# Changing a minibinder against a YkgJ family protein

The target was a YkgJ family cysteine cluster protein from Nitrospirota.

Target sequence: MTLLNLLNYELSWHDREKWDKAIHLLKIFLSAHHEEIAHVRDLARIIRFRIDEIDAFIQQNTSIVCPHCERVCCINRHGYYDYEDLIYIHTLGLKPPIYKEDLSDADPCQFLSEFGCTIQRAVRPFRCNWYFCNALLEHIEQGPAKPYRTFIRQLDEILELRKEMLDEFFRILKTNFLHSLSS

Starting binder sequence: FTDRFFDEILLFFLKTFLRNDDDDDDTDKNLRKAFRKVNNAYYAFITGQMTSSQRSFLRSVWSKYKSRR

Structure prediction before any mutation:
Amino acid sequence: MTLLNLLNYELSWHDREKWDKAIHLLKIFLSAHHEEIAHVRDLARIIRFRIDEIDAFIQQNTSIVCPHCERVCCINRHGYYDYEDLIYIHTLGLKPPIYKEDLSDADPCQFLSEFGCTIQRAVRPFRCNWYFCNALLEHIEQGPAKPYRTFIRQLDEILELRKEMLDEFFRILKTNFLHSLSS
Amino acid sequence: FTDRFFDEILLFFLKTFLRNDDDDDDTDKNLRKAFRKVNNAYYAFITGQMTSSQRSFLRSVWSKYKSRR
């Protein structure tokens, strides 16, 4: 039941009980299989380092565009964590910020301030590292081509590492589930 | 469609356009178009506003991705 729930668990951003259960089960699994997930942990640490490398490019562009934008693109729906985000964050031994489930999806993100996002990059939903609204995209596209290509190459490498990390995590989870059926 | 689906679509698109290409101007144009298309489709996904064209686009990309695995 527990392993099957983790394999097929569906988060609901407006259901605190399901959210808390997912985190609880995930933390138990990570603790119980600490040695087995060593490679998952190594990949997560590399991903964190690589995300820190692109942070300057993202901040440079958001600090110019976002203060003058009349249409807030960081809405709550954009800022919701998915299951894969929780795997990554908890594998690093971190925890997401306190999450409010009763906010409007279309309202400005609960973590957004007048000067940008208030949470550290390592615990942001992954999409916050690659999703740009049209205003931000237009700004970046009108800038120098070389920094743009560098950012995209860095993002591609991060995406590849993330896929590898998640594939390895789910392989370990599935293997343990199948073994539990044999006993 | 899920957030992980969009992560994998993005990975496939970026790898396709970042692979060795001697024509830098055309590569940059196609890369910007691809990145913008995924961003726009993702926004439509999270707001419940995906068009049939966007759904077809995403399904086509996913089909090509799966055929290369």

All structures and effects on binding described here were computed, not measured.

## 1. Candidate D7F, N39L, Y65E

When introduced into the starting binder, D7F, N39L and Y65E impaired predicted binding. In helix 1, phenylalanine gave up D7's salt bridge to target R162 and hydrogen bond to target W130. In helix 2, leucine kept N39's packing but could not form its hydrogen bond to the target's F132 backbone. Position 65, in helix 3, hardly reached the target. The lost polar bonds may have outweighed the added hydrophobic surface, and the starting binder remained the current lead.

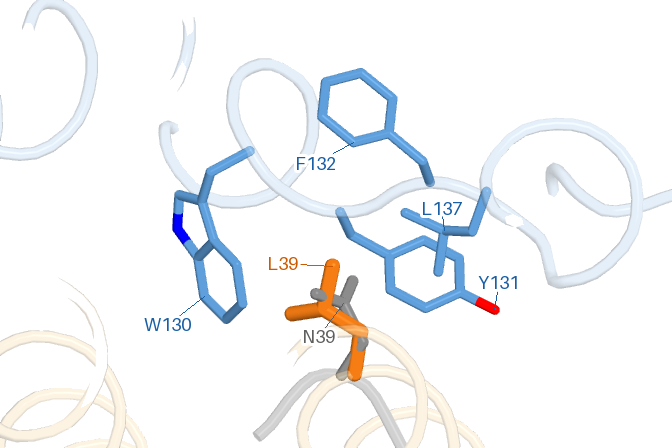
N39L beside target W130, Y131, F132 and L137, with the old side chain gray, the new one orange and target residues blue. These views use one predicted model apiece and draw its polar contacts as dashes; the text follows the consensus of the predictions, so the two can differ.

## 2. Candidate F6Q, L10Y, L18I

With F6Q, L10Y and L18I in place, predicted binding fell. All lay in helix 1. Glutamine lost F6's contact with target W130, and isoleucine only grazed target I152, where L18 had also reached R153 and D156. Y10 still lay against target W130 and L159 and added a hydrogen bond to the W130 backbone, apparently too little compensation.

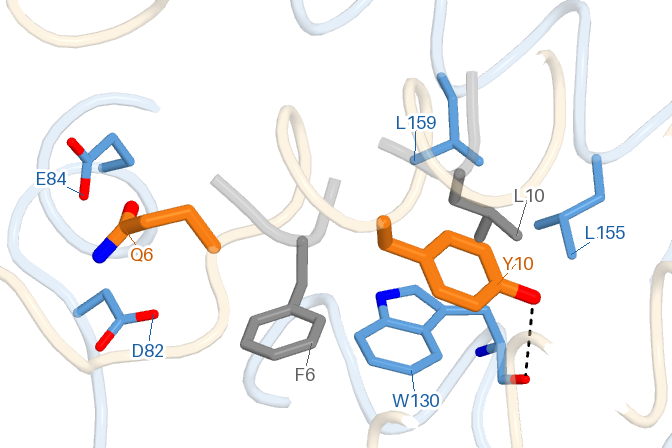
L10Y and F6Q near target E84, W130 and L159.

## 3. Candidate L11F, R36L, Y43I

Relative to the current lead, L11F, R36L and Y43I made a far poorer predicted binder. The binder shifted, and position 11 in helix 1 moved from target L159, E160 and K163 to W130, L155 and L159. In helix 2, leucine could not reproduce R36's salt bridge to target E141 or hydrogen bond to N134, while I43 lost touch with target Y131. No single change could be blamed.

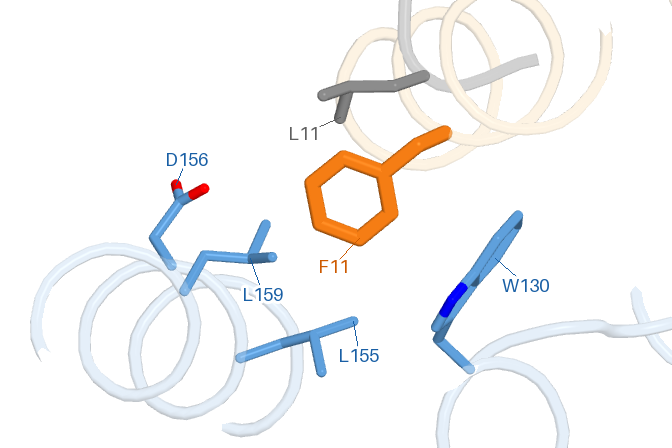
L11F with target W130, L155, D156 and L159, the old binder overlaid on the new pose.

## 4. Candidate L18M

Once L18M was made, the binder was predicted to bind about as before. Methionine retained only target R153 among the leucine's partners, letting go of I152 and D156. This suggested that close packing at this point in helix 1 was not essential. The change was not kept.

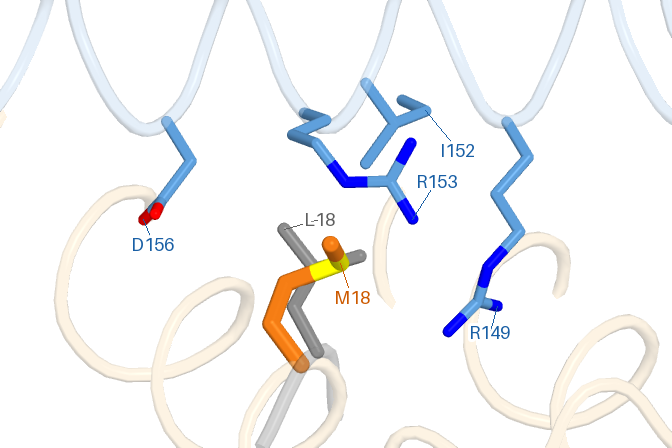
L18M among target R149, I152, R153 and D156.

## 5. Candidate E8W, R32L, N39F

With the current lead as the baseline, E8W, R32L and N39F lowered predicted affinity sharply. Tryptophan removed a possible repulsion between binder E8, in helix 1, and target D167, but found no stable partner. In helix 2, L32 still rested on target E141 and Y148, though without arginine's charge. F39, like leucine earlier, lost the hydrogen bond to the target's F132 backbone. Packing alone seemed an inadequate substitute for these polar groups.

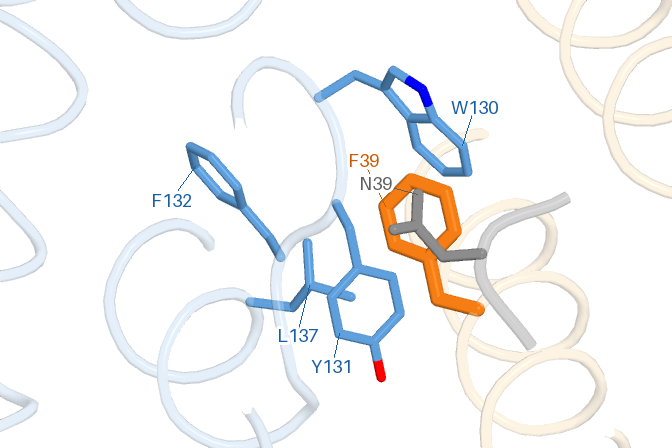
N39F against target W130, Y131, F132 and L137.

## 6. Candidate L14I, N39H, Y43F

Introducing L14I, N39H and Y43F impaired modelled binding. I14, in helix 1, kept the leucine's contacts with target I152, L155 and D156. H39 hydrogen-bonded to the target backbone at both W130 and F132, while F43 only brushed target Y131. Elsewhere, binder F6 and D7 lost interactions with target W130. The cause was unclear, but preserving the F132 bond did not guarantee a good outcome.

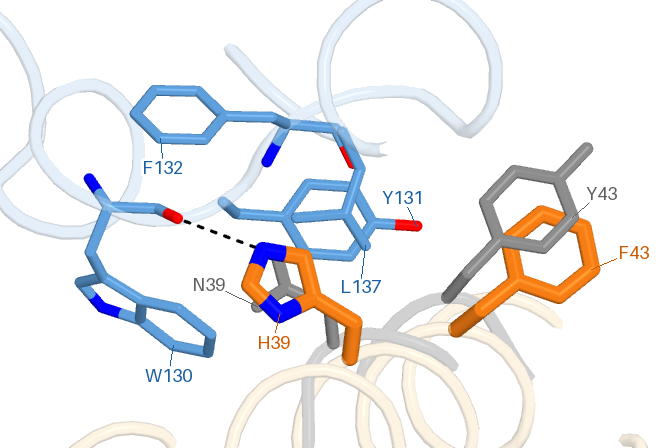
N39H and Y43F near target W130, Y131, F132 and L137.

## 7. Candidate F6S

With F6S in place, predicted binding dropped. Serine lost the phenylalanine's hold on target W130, and the salt bridge between binder D3 and target R127 also disappeared. Because this change came alone, it showed that F6 mattered, probably because its broad ring against the tryptophan steadied the start of helix 1.

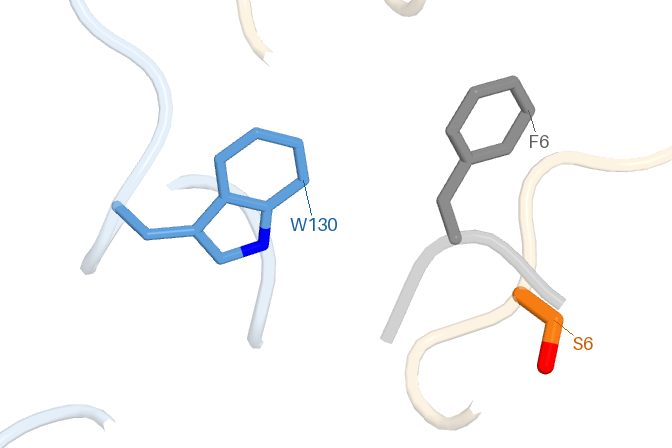
F6S beside target W130.

## 8. Candidate L10T, L18M, N39K

Compared with the current lead, L10T, L18M and N39K gave a poorer predicted binder. The smaller T10 reached target W130 but no longer L159, and M18 touched only target I152. In a shifted pose, K39 kept the bond to the target's F132 backbone and added one to Y131, but left W130 and L137. Since L18M alone had been neutral, the other changes were likelier causes.

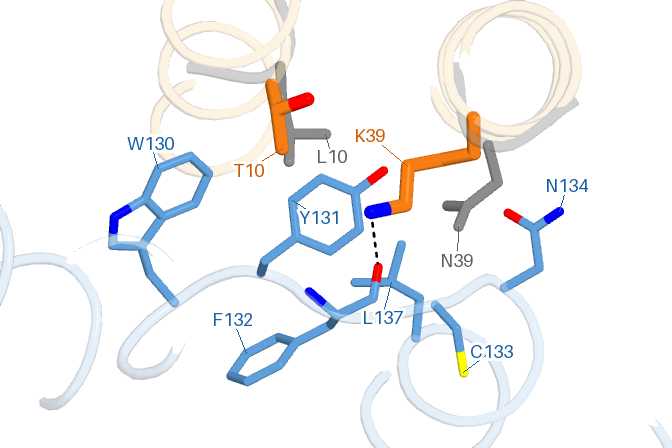
N39K and L10T near target W130, Y131, F132 and L137, the old binder overlaid on the new pose.

## 9. Candidate D7E

Once D7E was made, the binder was predicted to bind the target more tightly. Glutamate preserved the salt bridge to target R162 and the contact with F126. It lost the hydrogen bond to target W130 but packed newly against L159 and R162. Its extra methylene probably let helix 1 cover more surface while keeping the charge pair that phenylalanine had sacrificed. This candidate became the current lead.

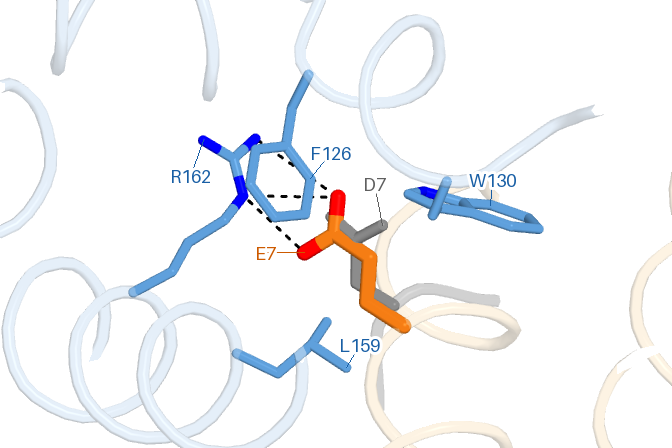
D7E among target F126, W130, L159 and R162.

## 10. Candidate L14F, D28T, Y65F

Against the new baseline, L14F, D28T and Y65F raised predicted affinity. F14 kept the leucine's contacts with target I152, L155 and D156 and extended to L159, plausibly filling this largely hydrophobic patch better. In helix 2, T28 traded a salt bridge with target R149 for packing on A145, while F65 made no lasting contact. Binder R32 also gained a hydrogen bond to the target's G143 backbone. The credit could not be divided, and all three changes passed into the current lead.

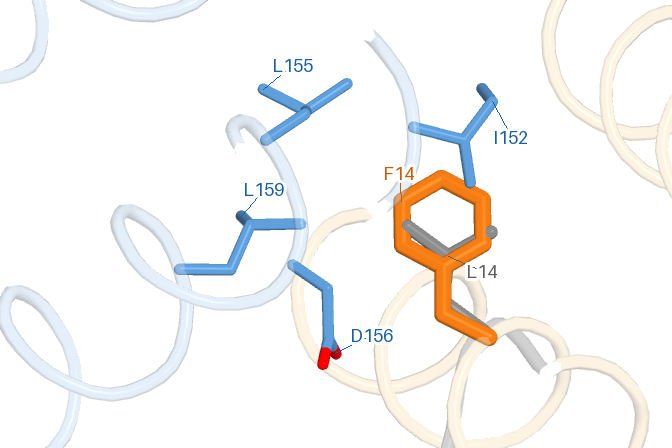
L14F against target I152, L155, D156 and L159.

## 11. Candidate R32K, N40Q, I46R

When introduced into the current lead, R32K, N40Q and I46R, all in helix 2, severely impaired predicted binding. Lysine formed a salt bridge with target E141 but lost R32's hydrogen bonds to the E141 and G143 backbone and its packing on Y148. Positive charge alone seemed unable to replace arginine's branched tip. Position 40 still only grazed target N134. R46 hydrogen-bonded to target H78 but brought a positive charge beside R77, and the whole binder shifted.

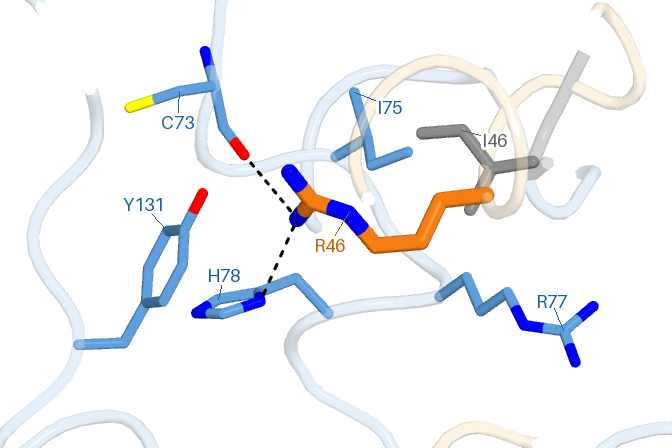
I46R near target I75, R77 and H78, the old binder overlaid on the new pose.

## 12. Candidate D22N, I46R, T47K

With D22N, I46R and T47K in place, predicted binding declined. N22, in a binder loop, and K47, in helix 2, made only glancing contact with target R149 and R77, respectively. R46 kept the isoleucine's packing on target R77 and H78 and added hydrogen bonding with R77, but lay close to target R127. Repulsion in this arginine-rich patch may have offset the added bonding.

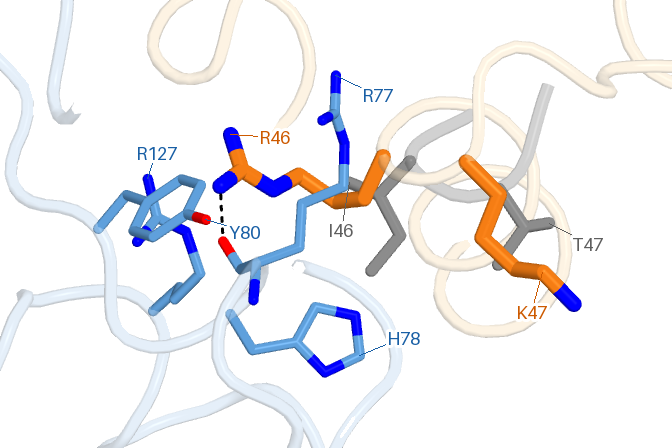
I46R and T47K near target R77, H78, Y80 and R127.

## 13. Candidate F14Y, D22R, R32Y

Relative to the current lead, F14Y, D22R and R32Y made a much poorer predicted binder. Y14 touched the same target residues as F14, though its hydroxyl may have suited the hydrophobic patch poorly. R22 merely skimmed target R149. Y32 rested on target E141 and Y148 but, like lysine, lost the backbone hydrogen bonds to E141 and G143.

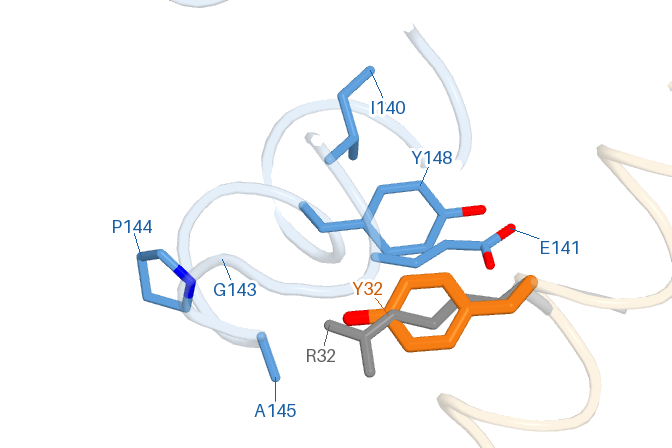
R32Y near target E141, G143 and Y148.

## 14. Candidate T47K

Once T47K was made on its own, the binder was expected to bind much as before. Threonine had no stable target partner, and lysine scarcely reached target I75. This pointed to I46R or D22N as the likelier source of candidate 12's decline. The current lead was retained.

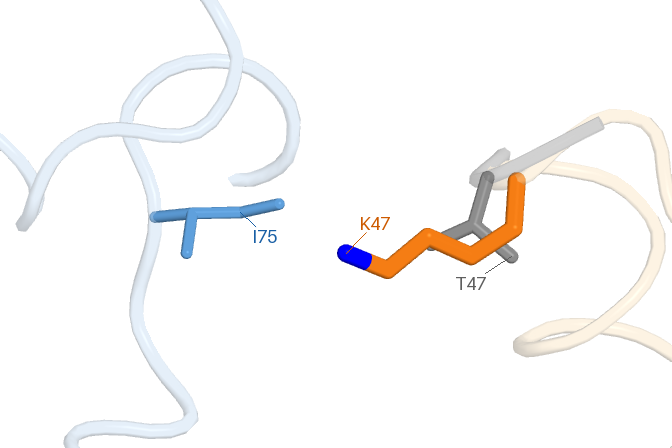
T47K beside target I75.

## 15. Candidate Y43A

With the current lead as the baseline, Y43A left predicted affinity essentially level. Alanine still touched target Y131, so the tyrosine ring appeared dispensable at this helix 2 position, unlike the ring of binder F6. The change was not carried forward.

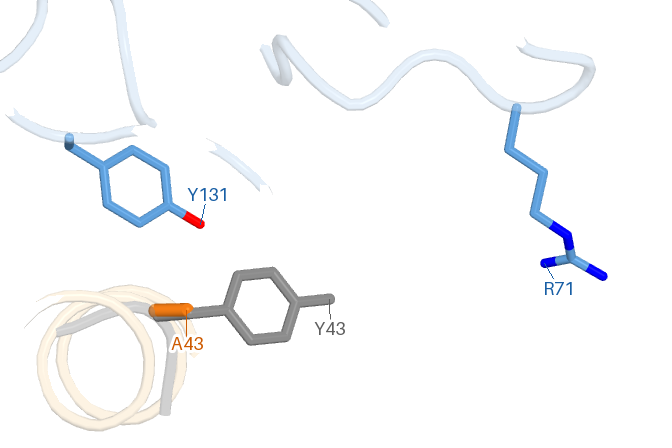
Y43A near target R71 and Y131.

## 16. Candidate L11M, F35Y, Y43H

Introducing L11M, F35Y and Y43H had little effect on predicted binding. M11 held target L159 and E160 but released K163. In helix 2, Y35 stayed against target F132, L137, I152 and L155, exchanging packing on W130 for a hydrogen bond to its backbone. H43 added a hydrogen bond to target Y131. Gains and losses may have cancelled, and the current lead stood.

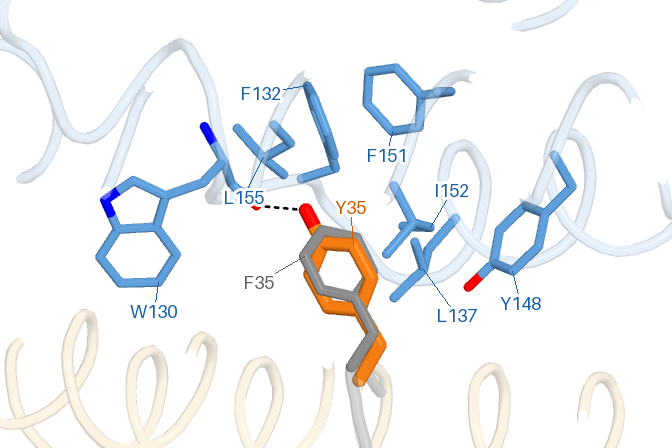
F35Y among target W130, F132, L137, I152 and L155.

## 17. Candidate F6A, E8R, N40L

With F6A, E8R and N40L in place, predicted binding fell. Alanine still touched target W130 but offered far less surface than phenylalanine, echoing F6S. In the current lead, binder E8 formed a salt bridge with target K163, which reversing the charge abolished. L40 remained marginal beside target N134, making the helix 1 changes the likelier causes.

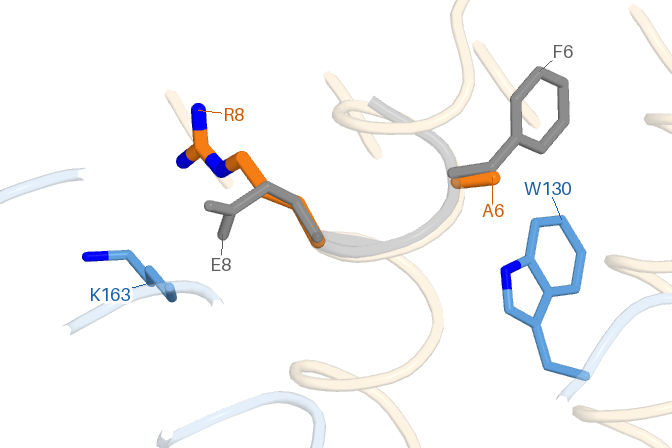
F6A and E8R with target W130 and K163.

## 18. Candidate E7S, R32I, N39E

Compared with the current lead, E7S, R32I and N39E gave a far poorer predicted binder. Serine lost E7's salt bridge to target R162 and touched only W130. I32 packed against target L137, I140, E141 and Y148 but could not make arginine's hydrogen bonds. E39 bonded to target Y131 and the N134 backbone instead of F132. The binder shifted, perhaps because several polar anchors went at once.

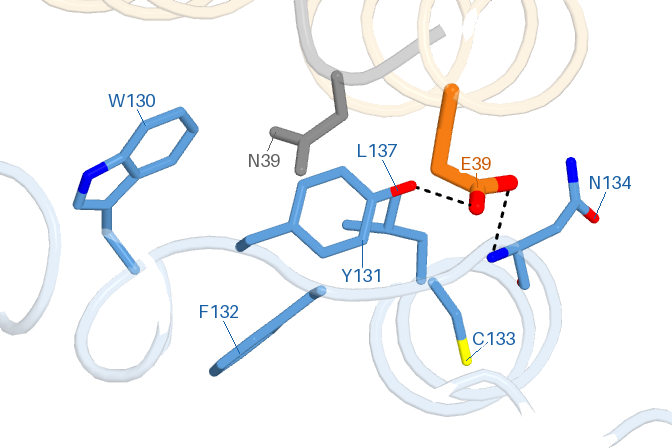
N39E near target Y131, F132, C133 and N134, the old binder overlaid on the new pose.

## The final design

Candidate 10, carrying D7E, L14F, D28T and Y65F, was the best overall. It was predicted to bind far better than the starting binder, with a confidently modelled interface.

Final sequence: FTDRFFEEILLFFFKTFLRNDDDDDDTTKNLRKAFRKVNNAYYAFITGQMTSSQRSFLRSVWSKFKSRR

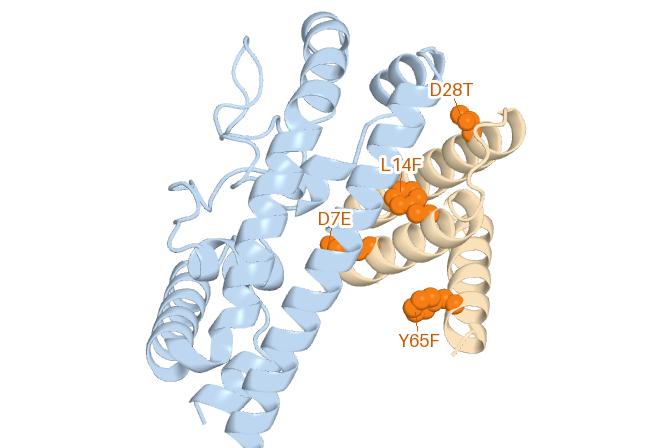
The final complex, with the target pale blue, the binder pale orange and side chains that differ from the start as orange spheres.

## What this target wants from a binder

The predictions favored two helices covering the target's hydrophobic surface around W130, L137, I152, L155 and L159, held by well-placed polar side chains. In binder helix 1, the clearest preferences were phenylalanine at position 6, against target W130, and glutamate at 7, paired with target R162. The best design also used hydrophobic L10, L11 and F14, with E8 and K15 complementing nearby target charges.

In binder helix 2, the predictions favored an aromatic ring at 35, arginine at 32 for the target's E141 and G143 backbone, and the compact asparagine at 39 for its F132 backbone. Every replacement of R32 or N39 came in a poorer candidate, although none was tested alone. Binder R36 and Y42 supplied further polar bonds, while positions 18, 43 and 47 each tolerated a single change.

The modelled outcomes argued against shrinking F6 and, less conclusively, against placing a positive charge at binder position 46 or trading polar anchors for hydrophobic bulk.